A nanobody against a bacterial antitoxin SocA-like Panacea domain protein

The starting design was a 115-residue nanobody, modelled with its three CDR loops and part of its framework against a bacterial antitoxin SocA-like Panacea domain-containing protein. Every structure and binding outcome described here was computed, not measured.

Target sequence: MYTAVDLSKYIVNKCVADGHPISNLQLQKILYYIQVEFLKQGKTAFTDQIEAWQFGPVVPNAYYYFCGFGAMRITEQYDGAAQPLAEDIDSIDNIVQEKSTMNPWQVVADTHRPGGAWESIYRDGEGNHQVIPLAVMRKLG

Starting nanobody sequence: EVQLVESGGGLVQTGDSLRLSCAASGSIDSYDQMAWFRQAPGKQRELVARVIYGGRTEYADFAKVRFTISRDTAKQTVYLQMSSLRPEDTAVYYCAVLDDFANYWGQGTQVTVSS

In silico complex, binder last:
């Protein structure tokens, strides 16, 4: 179990070291997919809430930590990053590598899929900023 | 285009109150959130409080009891009422309007709390 901010520092640091820094938008989608993957394994990556925003799921605690970059790529490296457990590291790293190298708009579109967790909460804006419950992510994510 | 102007900062004593104001000079109705951030010397900018779609407010832990964010939609103004100020509240306070992409920031207003 990690905090979303500490996991975000790990993700950001890895992307910078790999030569592919990511934006805050991309970071939020990566956090979402990590949580969905952990739910498939019967556990959670973090307890921070995930909300349905216009361009997909967002973890507000992580979003506000990095929002000083605006839409720009996060190029800073951070102390105090999470140290993923041996049992978790492959799941986390595979998602980071896959999602960080995709077109960000394709990642957003994937989170918007009909019948998915985000759409069921967002409902064309009626659910903007509402929490996406873990049960909904487990079932529909 | 949105331009934001903060005001109301200044030098105050421990225990005092201040109200910060942020006036917007363009339409803010299309943005999901208005927020106050602060940045103390040598520290990272941090969220103080936000008001979001539908009027819901959220606060950082240090602000929950002592600070209140509010919005006057007729004046396109957001406020931060700060009470029981402490020296650790000394910072530049920034107003922002936010969505998934676009961020508009004010220039900031200095708040200094002397012991």
């Amino acid at each position: 179990m990690y905090t979303a901010v500490d996991l975000s520092k790990y993700i950001v640091n890895k992307c910078v070291a790999d030569g592919h820094p990511i934006s805050n938008l991309q970071l939020q989608k990566i956090l979402y997919y990590i949580q969905v993957e952990f739910l498939k394994q019967g556990k959670t990556a973090f307890t921070d809430q995930i909300e349905a925003w216009q361009f997909g799921p967002v973890v507000p605690n992580a979003y506000y930590y990095f929002c000083g970059f605006g839409a720009m790529r996060i190029t800073e490296q951070y102390d105090g990053a999470a140290q993923p457990l041996a049992e978790d590291i492959d799941s986390i790293d595979n998602i980071v590598q896959e999602k960080s190298t995709m077109n960000p708009w394709q990642v957003v579109a994937d989170t918007h899929r009909p019948g998915g967790a985000w759409e069921s909460i967002y409902r064309d804006g009626e659910g903007n900023h509402q929490v996406i419950p873990l049960a909904v992510m487990r079932k529909l994510g | 285009e949105v331009q934001l102007v903060e005001s109301g900062g200044g030098l105050v004593q421990t225990g005092d109150s201040l109200r910060l104001s942020c006036a917007a000079s363009g339409s803010i109705d299309s943005y999901d959130q208005m927020a106050w951030f602060r940045q103390a010397p040598g520290k990272q900018r941090e969220l103080v409080a936000r008001v979001i779609y539908g009027g819901r407010t959220e606060y950082a832990d240090f602000a929950k009891v002592r600070f209140t964010i509010s919005r006057d939609t007729a004046k396109q103004t957001v406020y931060l009422q700060m009470s029981s100020l402490r020296p650790e509240d000394t910072a530049v306070y920034y107003c922002a309007v936010l969505d998934d992409f676009a961020n508009y920031w004010g220039q900031g207003t200095q708040v200094t709390v002397s012991s």

Residues are numbered sequentially along each chain, not by an antibody scheme. The binder's Gln33, Phe37, Leu47, Arg50 and Leu98 surrounded target Tyr64. Its Asp32, Ile52 and Arg56 met the target loop carrying Asn128 and His129, while Asp100 and Phe101 in CDR3 lay against target Phe55. Each trial mutated the reference, meaning the best design so far, and only a predicted gain was carried forward.

Trial 1, D32G+R56K+D99N+N103R, was predicted to impair binding severely. In the reference, binder Asp32 hydrogen-bonded to target Asn128, and binder Arg56 formed a salt bridge with target Glu51. Glycine cannot supply that hydrogen bond, but the variant had no reliable placement, leaving the cause uncertain.

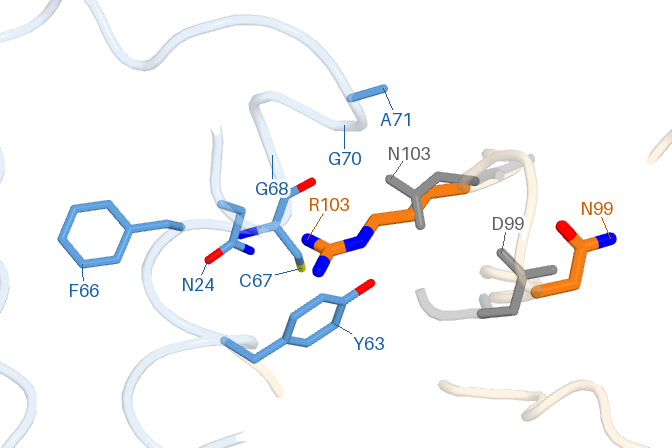
N103R and D99N near target Tyr63, Cys67 and Gly70, overlaid on the earlier pose, with old side chains gray, new ones orange and target residues blue. Dashes in these pictures mark polar contacts in a single prediction; the text goes by what most predictions agree on, which may be fewer bonds.

With I52P+D99T in trial 2, predicted binding was far weaker. Binder Ile52 had rested against target His129, and the backbone of binder Asp99 had bonded to target Tyr63. Proline may have distorted CDR2, though the model was too uncertain to show this.

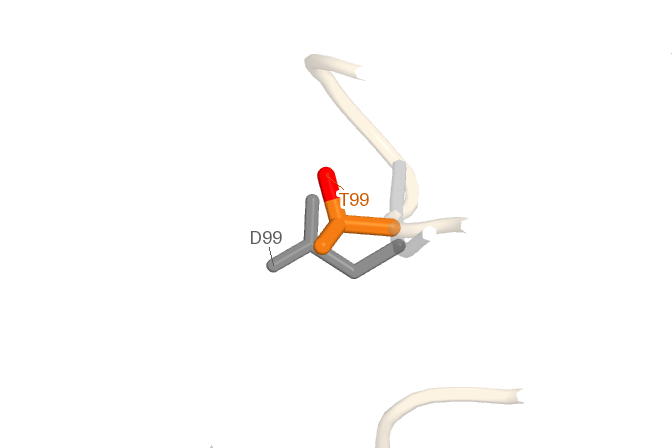
D99T, with no target residue close enough to draw.

Trial 3 combined I52S+R56G+D99E+D100Q and gave a large predicted loss. It shrank both CDR2 side chains that had touched target His129 and replaced binder Asp100, which had hydrogen-bonded to the backbone of target Phe55. No convincing complex emerged.

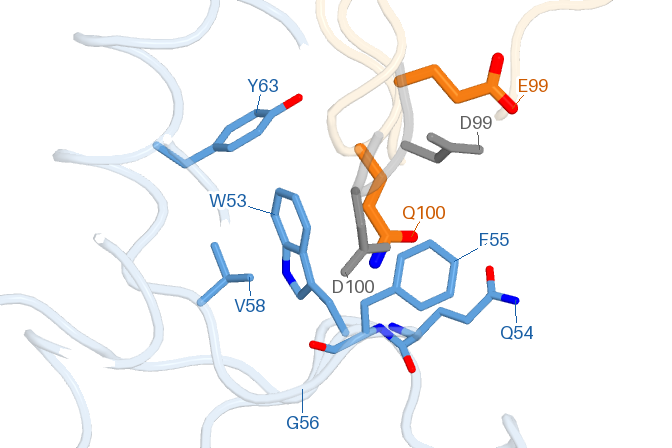
D100Q and D99E beside target Trp53, Phe55 and Tyr63.

Y53I, in trial 4, left predicted binding essentially unchanged. The CDR2 tyrosine had only grazed target Gly125, and isoleucine only grazed target Asn128, suggesting that the ring contributed little here.

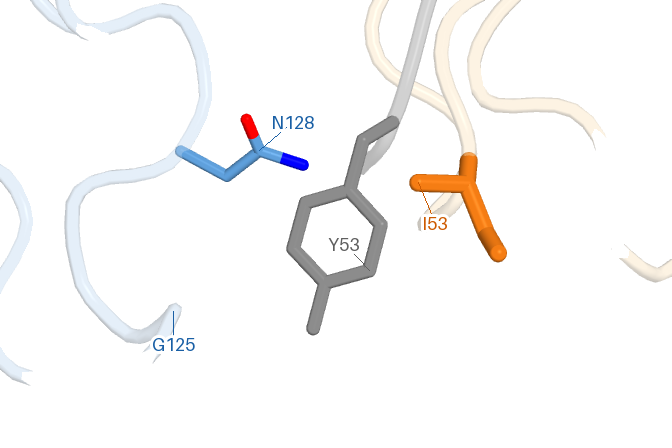
Y53I near target Gly125 and Asn128.

In trial 5, G54D was predicted to improve binding, and it entered the reference. Neither residue at this CDR2 position made steady contact with the target. However, binder Arg56 moved its hydrogen bond from the backbone of target His129 to that of Asn128, and binder Asn103 settled against target Gly70. The benefit may have been indirect, through the shape of the loop.

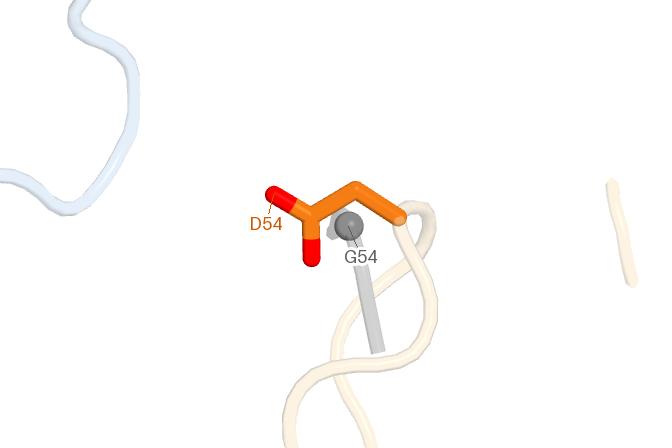
G54D, with no target residue within drawing range.

Trial 6, D32N+R50N+R56N+L98F, was predicted to destabilize the complex greatly. The binder gave up the charge of Asp32 beside target His129, and also Arg50, which had paired with target Glu51 and bonded to Tyr64. Without a dependable pose, these changes could not be separated from the others.

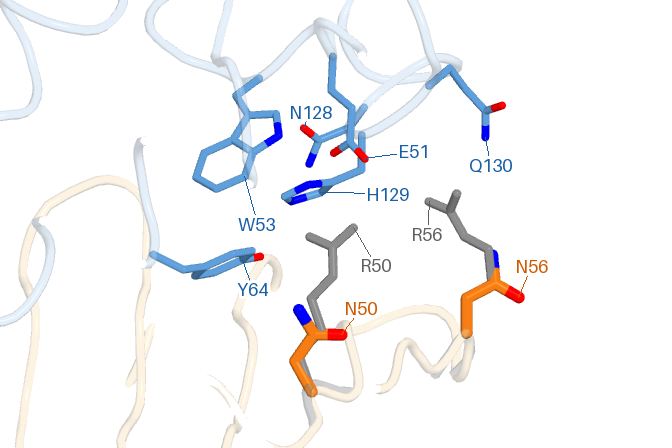
R50N and R56N overlaid on the earlier pose, near target Glu51, Tyr64, Asn128 and His129.

Predicted binding was also much weaker with I52N+R56N+L98V+D100H in trial 7. The replaced residues had contacted target His129, Asn128, Tyr64 and Phe55, respectively. Disturbing CDR2 and CDR3 together may explain why the variant found no clear position.

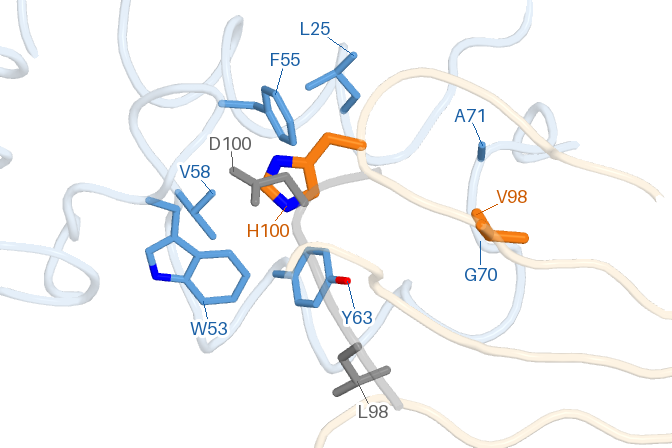
D100H and L98V near target Trp53, Phe55 and Tyr63.

Trial 8 introduced Y53D+D99S+F101L+N103H, for a large predicted loss. Binder Asp53 lacked the contact that tyrosine had by then made with target Asn128, and framework Gln44 lost its bond to the backbone of target Tyr65. Yet binder Ser99 and Leu101 kept their predecessors' partners, and His103 added contacts, so the size of the loss was not well explained.

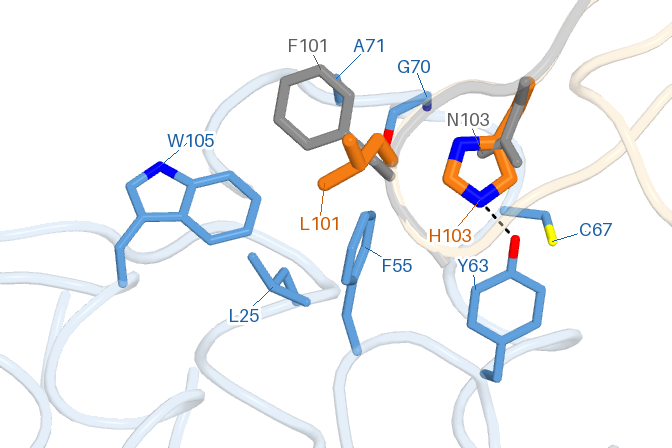
N103H and F101L among target Phe55, Tyr63, Cys67 and Trp105.

I52L+F101I, in trial 9, was predicted to stabilize the complex and became part of the reference. Binder Leu52 still touched target His129, and binder Ile101 still lay against target Phe55 and Trp105. These aliphatic side chains may have fitted the rings better, though neither was tested alone. The gain came even though binder Arg50 lost its salt bridge with target Glu51.

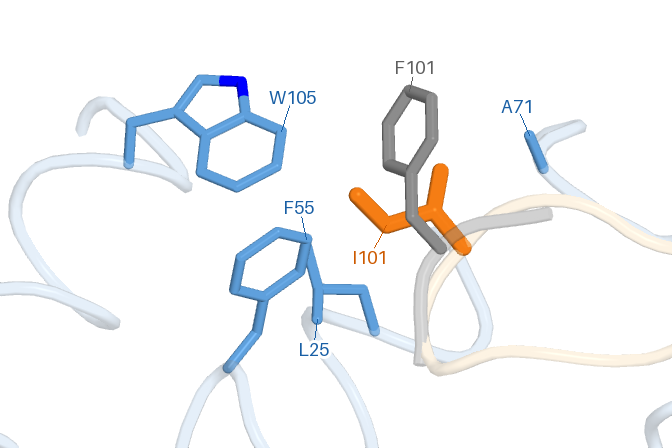
F101I near target Leu25, Phe55, Ala71 and Trp105.

In trial 10, D32L+R50E+Y53R+D100Q was predicted to diminish binding sharply, and the pose became unreliable. Binder Asp32 and Tyr53 had both hydrogen-bonded to target Asn128. Leucine cannot make such a side-chain bond, and the new binder Glu50 might have been repelled by target Glu51.

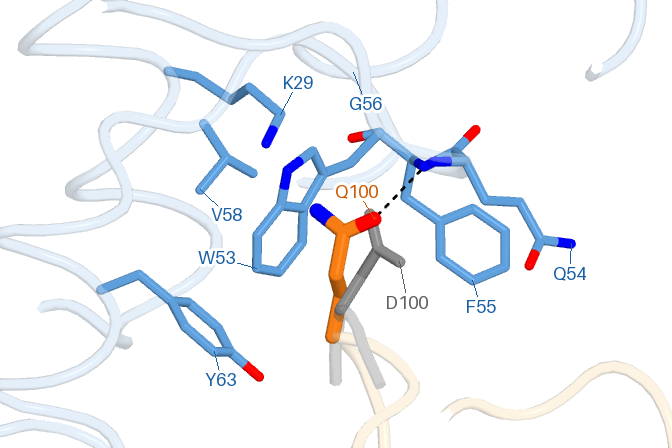
D100Q near target Lys29, Trp53, Gln54 and Phe55.

Trial 11, D99N+D100E+A102F+N103S, produced a predicted gain, and all four mutations joined the reference. Binder Glu100, one carbon longer than aspartate, reached target Lys29 to form a salt bridge, touched Val58, and bonded to the backbone of Gln54 as well as Phe55. That reach is the likeliest explanation, although it was not isolated. Binder Asn99 kept the backbone bond to target Tyr63, Phe102 made no steady contact, and Ser103 retained only the bond to the backbone of target Cys67.

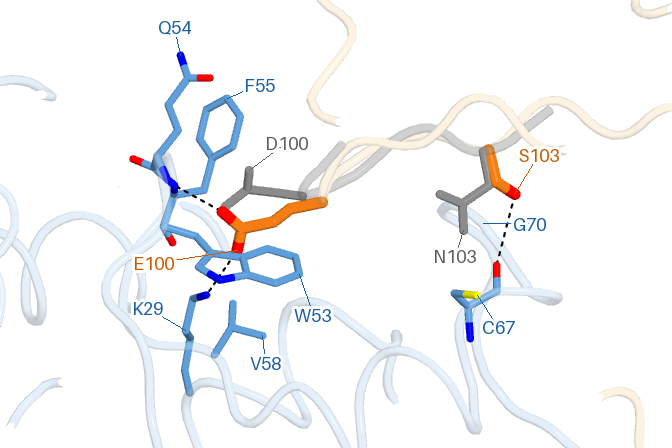
D100E and N103S with target Lys29, Gln54, Phe55 and Cys67.

With R50D+L52T+E100S+F102L in trial 12, predicted binding fell steeply. Binder Ser100 touched only target Trp53, giving up the salt bridge and backbone bonds of glutamate. Binder Asp50 and Thr52 kept their partners, target Tyr64 and His129, so the short, uncharged serine was the leading suspect.

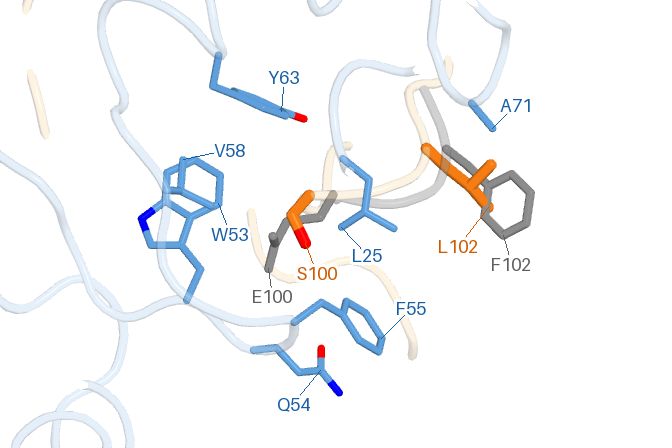
E100S and F102L near target Trp53, Phe55, Tyr63 and Ala71.

Trial 13, R56I+L98I, was predicted to impair binding greatly. Binder Ile56 could not replace arginine's hydrogen bond to the backbone of target Asn128. Binder Ile98 still touched target Cys67 and added Gly70, but binder Ile101 lost a backbone-to-backbone bond with target Ala71. Either mutation could have been responsible.

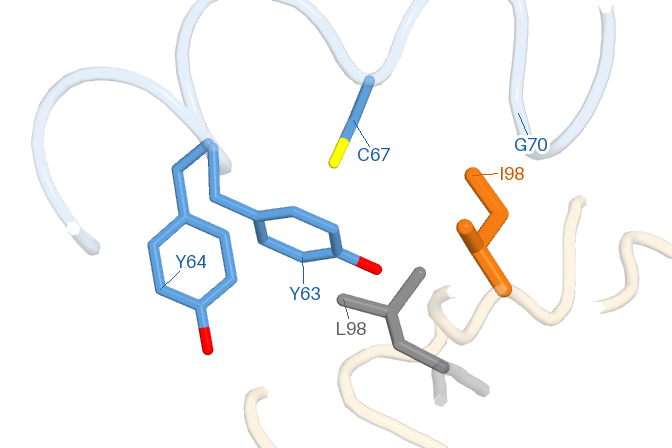
L98I beside target Tyr63, Tyr64, Cys67 and Gly70.

For I101T in trial 14, predicted binding was about the same. Threonine, branched like isoleucine, stayed against target Phe55 and Trp105, and binder Glu100 gained contact with target Leu25. The bond to target Ala71 disappeared, suggesting that its loss alone did not explain trial 13.

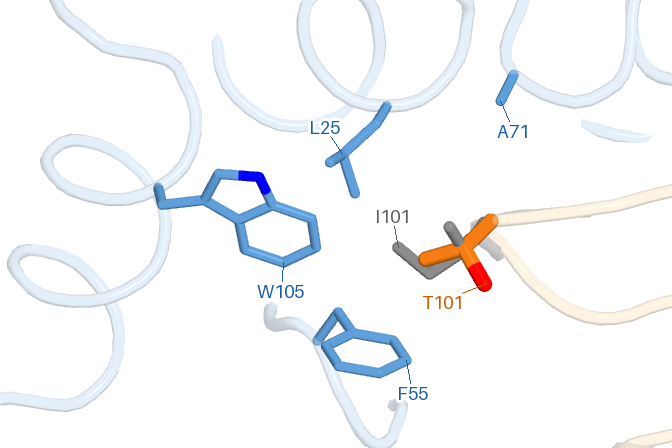
I101T near target Leu25, Phe55, Ala71 and Trp105.

D32S+S103N brought a large predicted loss in trial 15. Binder Ser32 made no steady contact, whereas aspartate had touched and hydrogen-bonded to target His129. Binder Asn103 regained target Tyr63 and Gly70, as in earlier references, which pointed toward position 32 as the more probable cause.

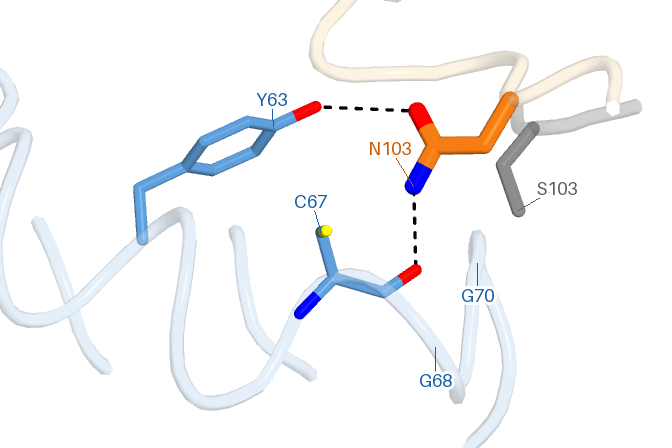
S103N near target Tyr63, Cys67, Gly68 and Gly70.

In trial 16, L52V+Y53H+L98F+I101V was predicted to destabilize the complex substantially. Binder Val52 touched target Tyr64 instead of His129, binder His53 bonded to target His129 instead of Asn128, and binder Arg56 also let go of Asn128. Binder Phe98 and Val101 kept their side-chain partners, so the CDR2 rearrangement may have mattered most, although binder Ser103 also lost its bond to target Cys67.

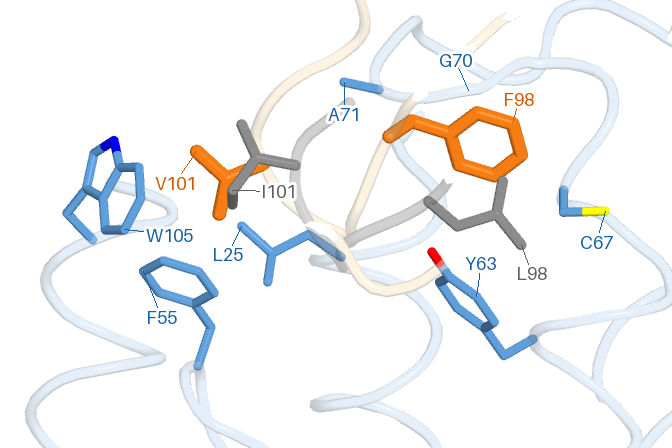
I101V and L98F near target Phe55, Tyr63, Cys67 and Trp105.

Trial 17, S30G+Y31F, made no appreciable difference to predicted binding. Neither CDR1 position held a steady target contact before or after, which probably explains the tolerance.

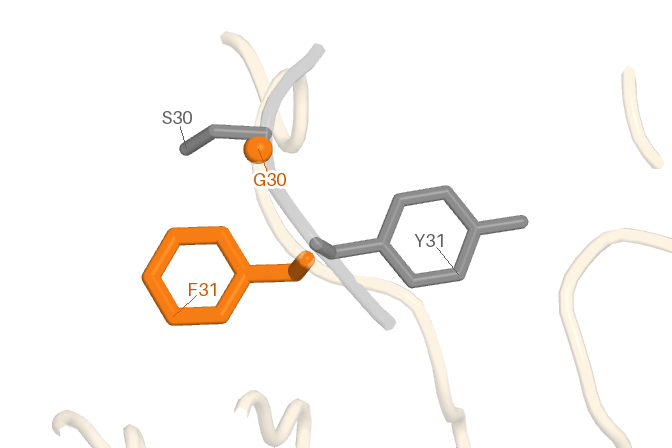
S30G and Y31F, with no target residue near enough to show.

The best design overall came from trial 11 and carried I52L+G54D+D99N+D100E+F101I+A102F+N103S. Its interface was modelled with confidence, and its predicted binding was far stronger than that of the starting design.

Final nanobody sequence: EVQLVESGGGLVQTGDSLRLSCAASGSIDSYDQMAWFRQAPGKQRELVARVLYDGRTEYADFAKVRFTISRDTAKQTVYLQMSSLRPEDTAVYYCAVLNEIFSYWGQGTQVTVSS

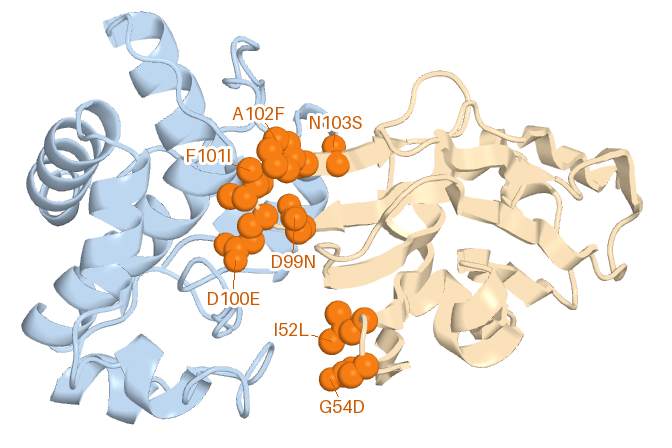
The final complex, with the target pale blue, the binder pale orange and side chains that differ from the start as orange spheres.

The predictions favor a binder that covers target Tyr64 and Cys67 while holding both the Phe55 region and the Asn128–His129 loop. The binder's framework Phe37, Leu47 and Trp105, together with Leu98, supplied the hydrophobic cover, and its Gln33 and Arg50 hydrogen-bonded to target Tyr64. In CDR3, the predictions favor glutamate at 100, long enough to reach target Lys29, and a branched residue at 101, isoleucine or threonine, against target Phe55 and Trp105. At the target loop, they favor binder Asp32 and Arg56 for hydrogen bonding and Leu52 against target His129, with Asp54 perhaps helping indirectly.

The predictions argue against replacing binder Asp32, Arg50, Arg56 or Leu98, putting a small or polar residue at 52, or removing the negative charge at 100. Every such variant showed a large predicted loss, but each carried other mutations too, so these cautions remain inferences.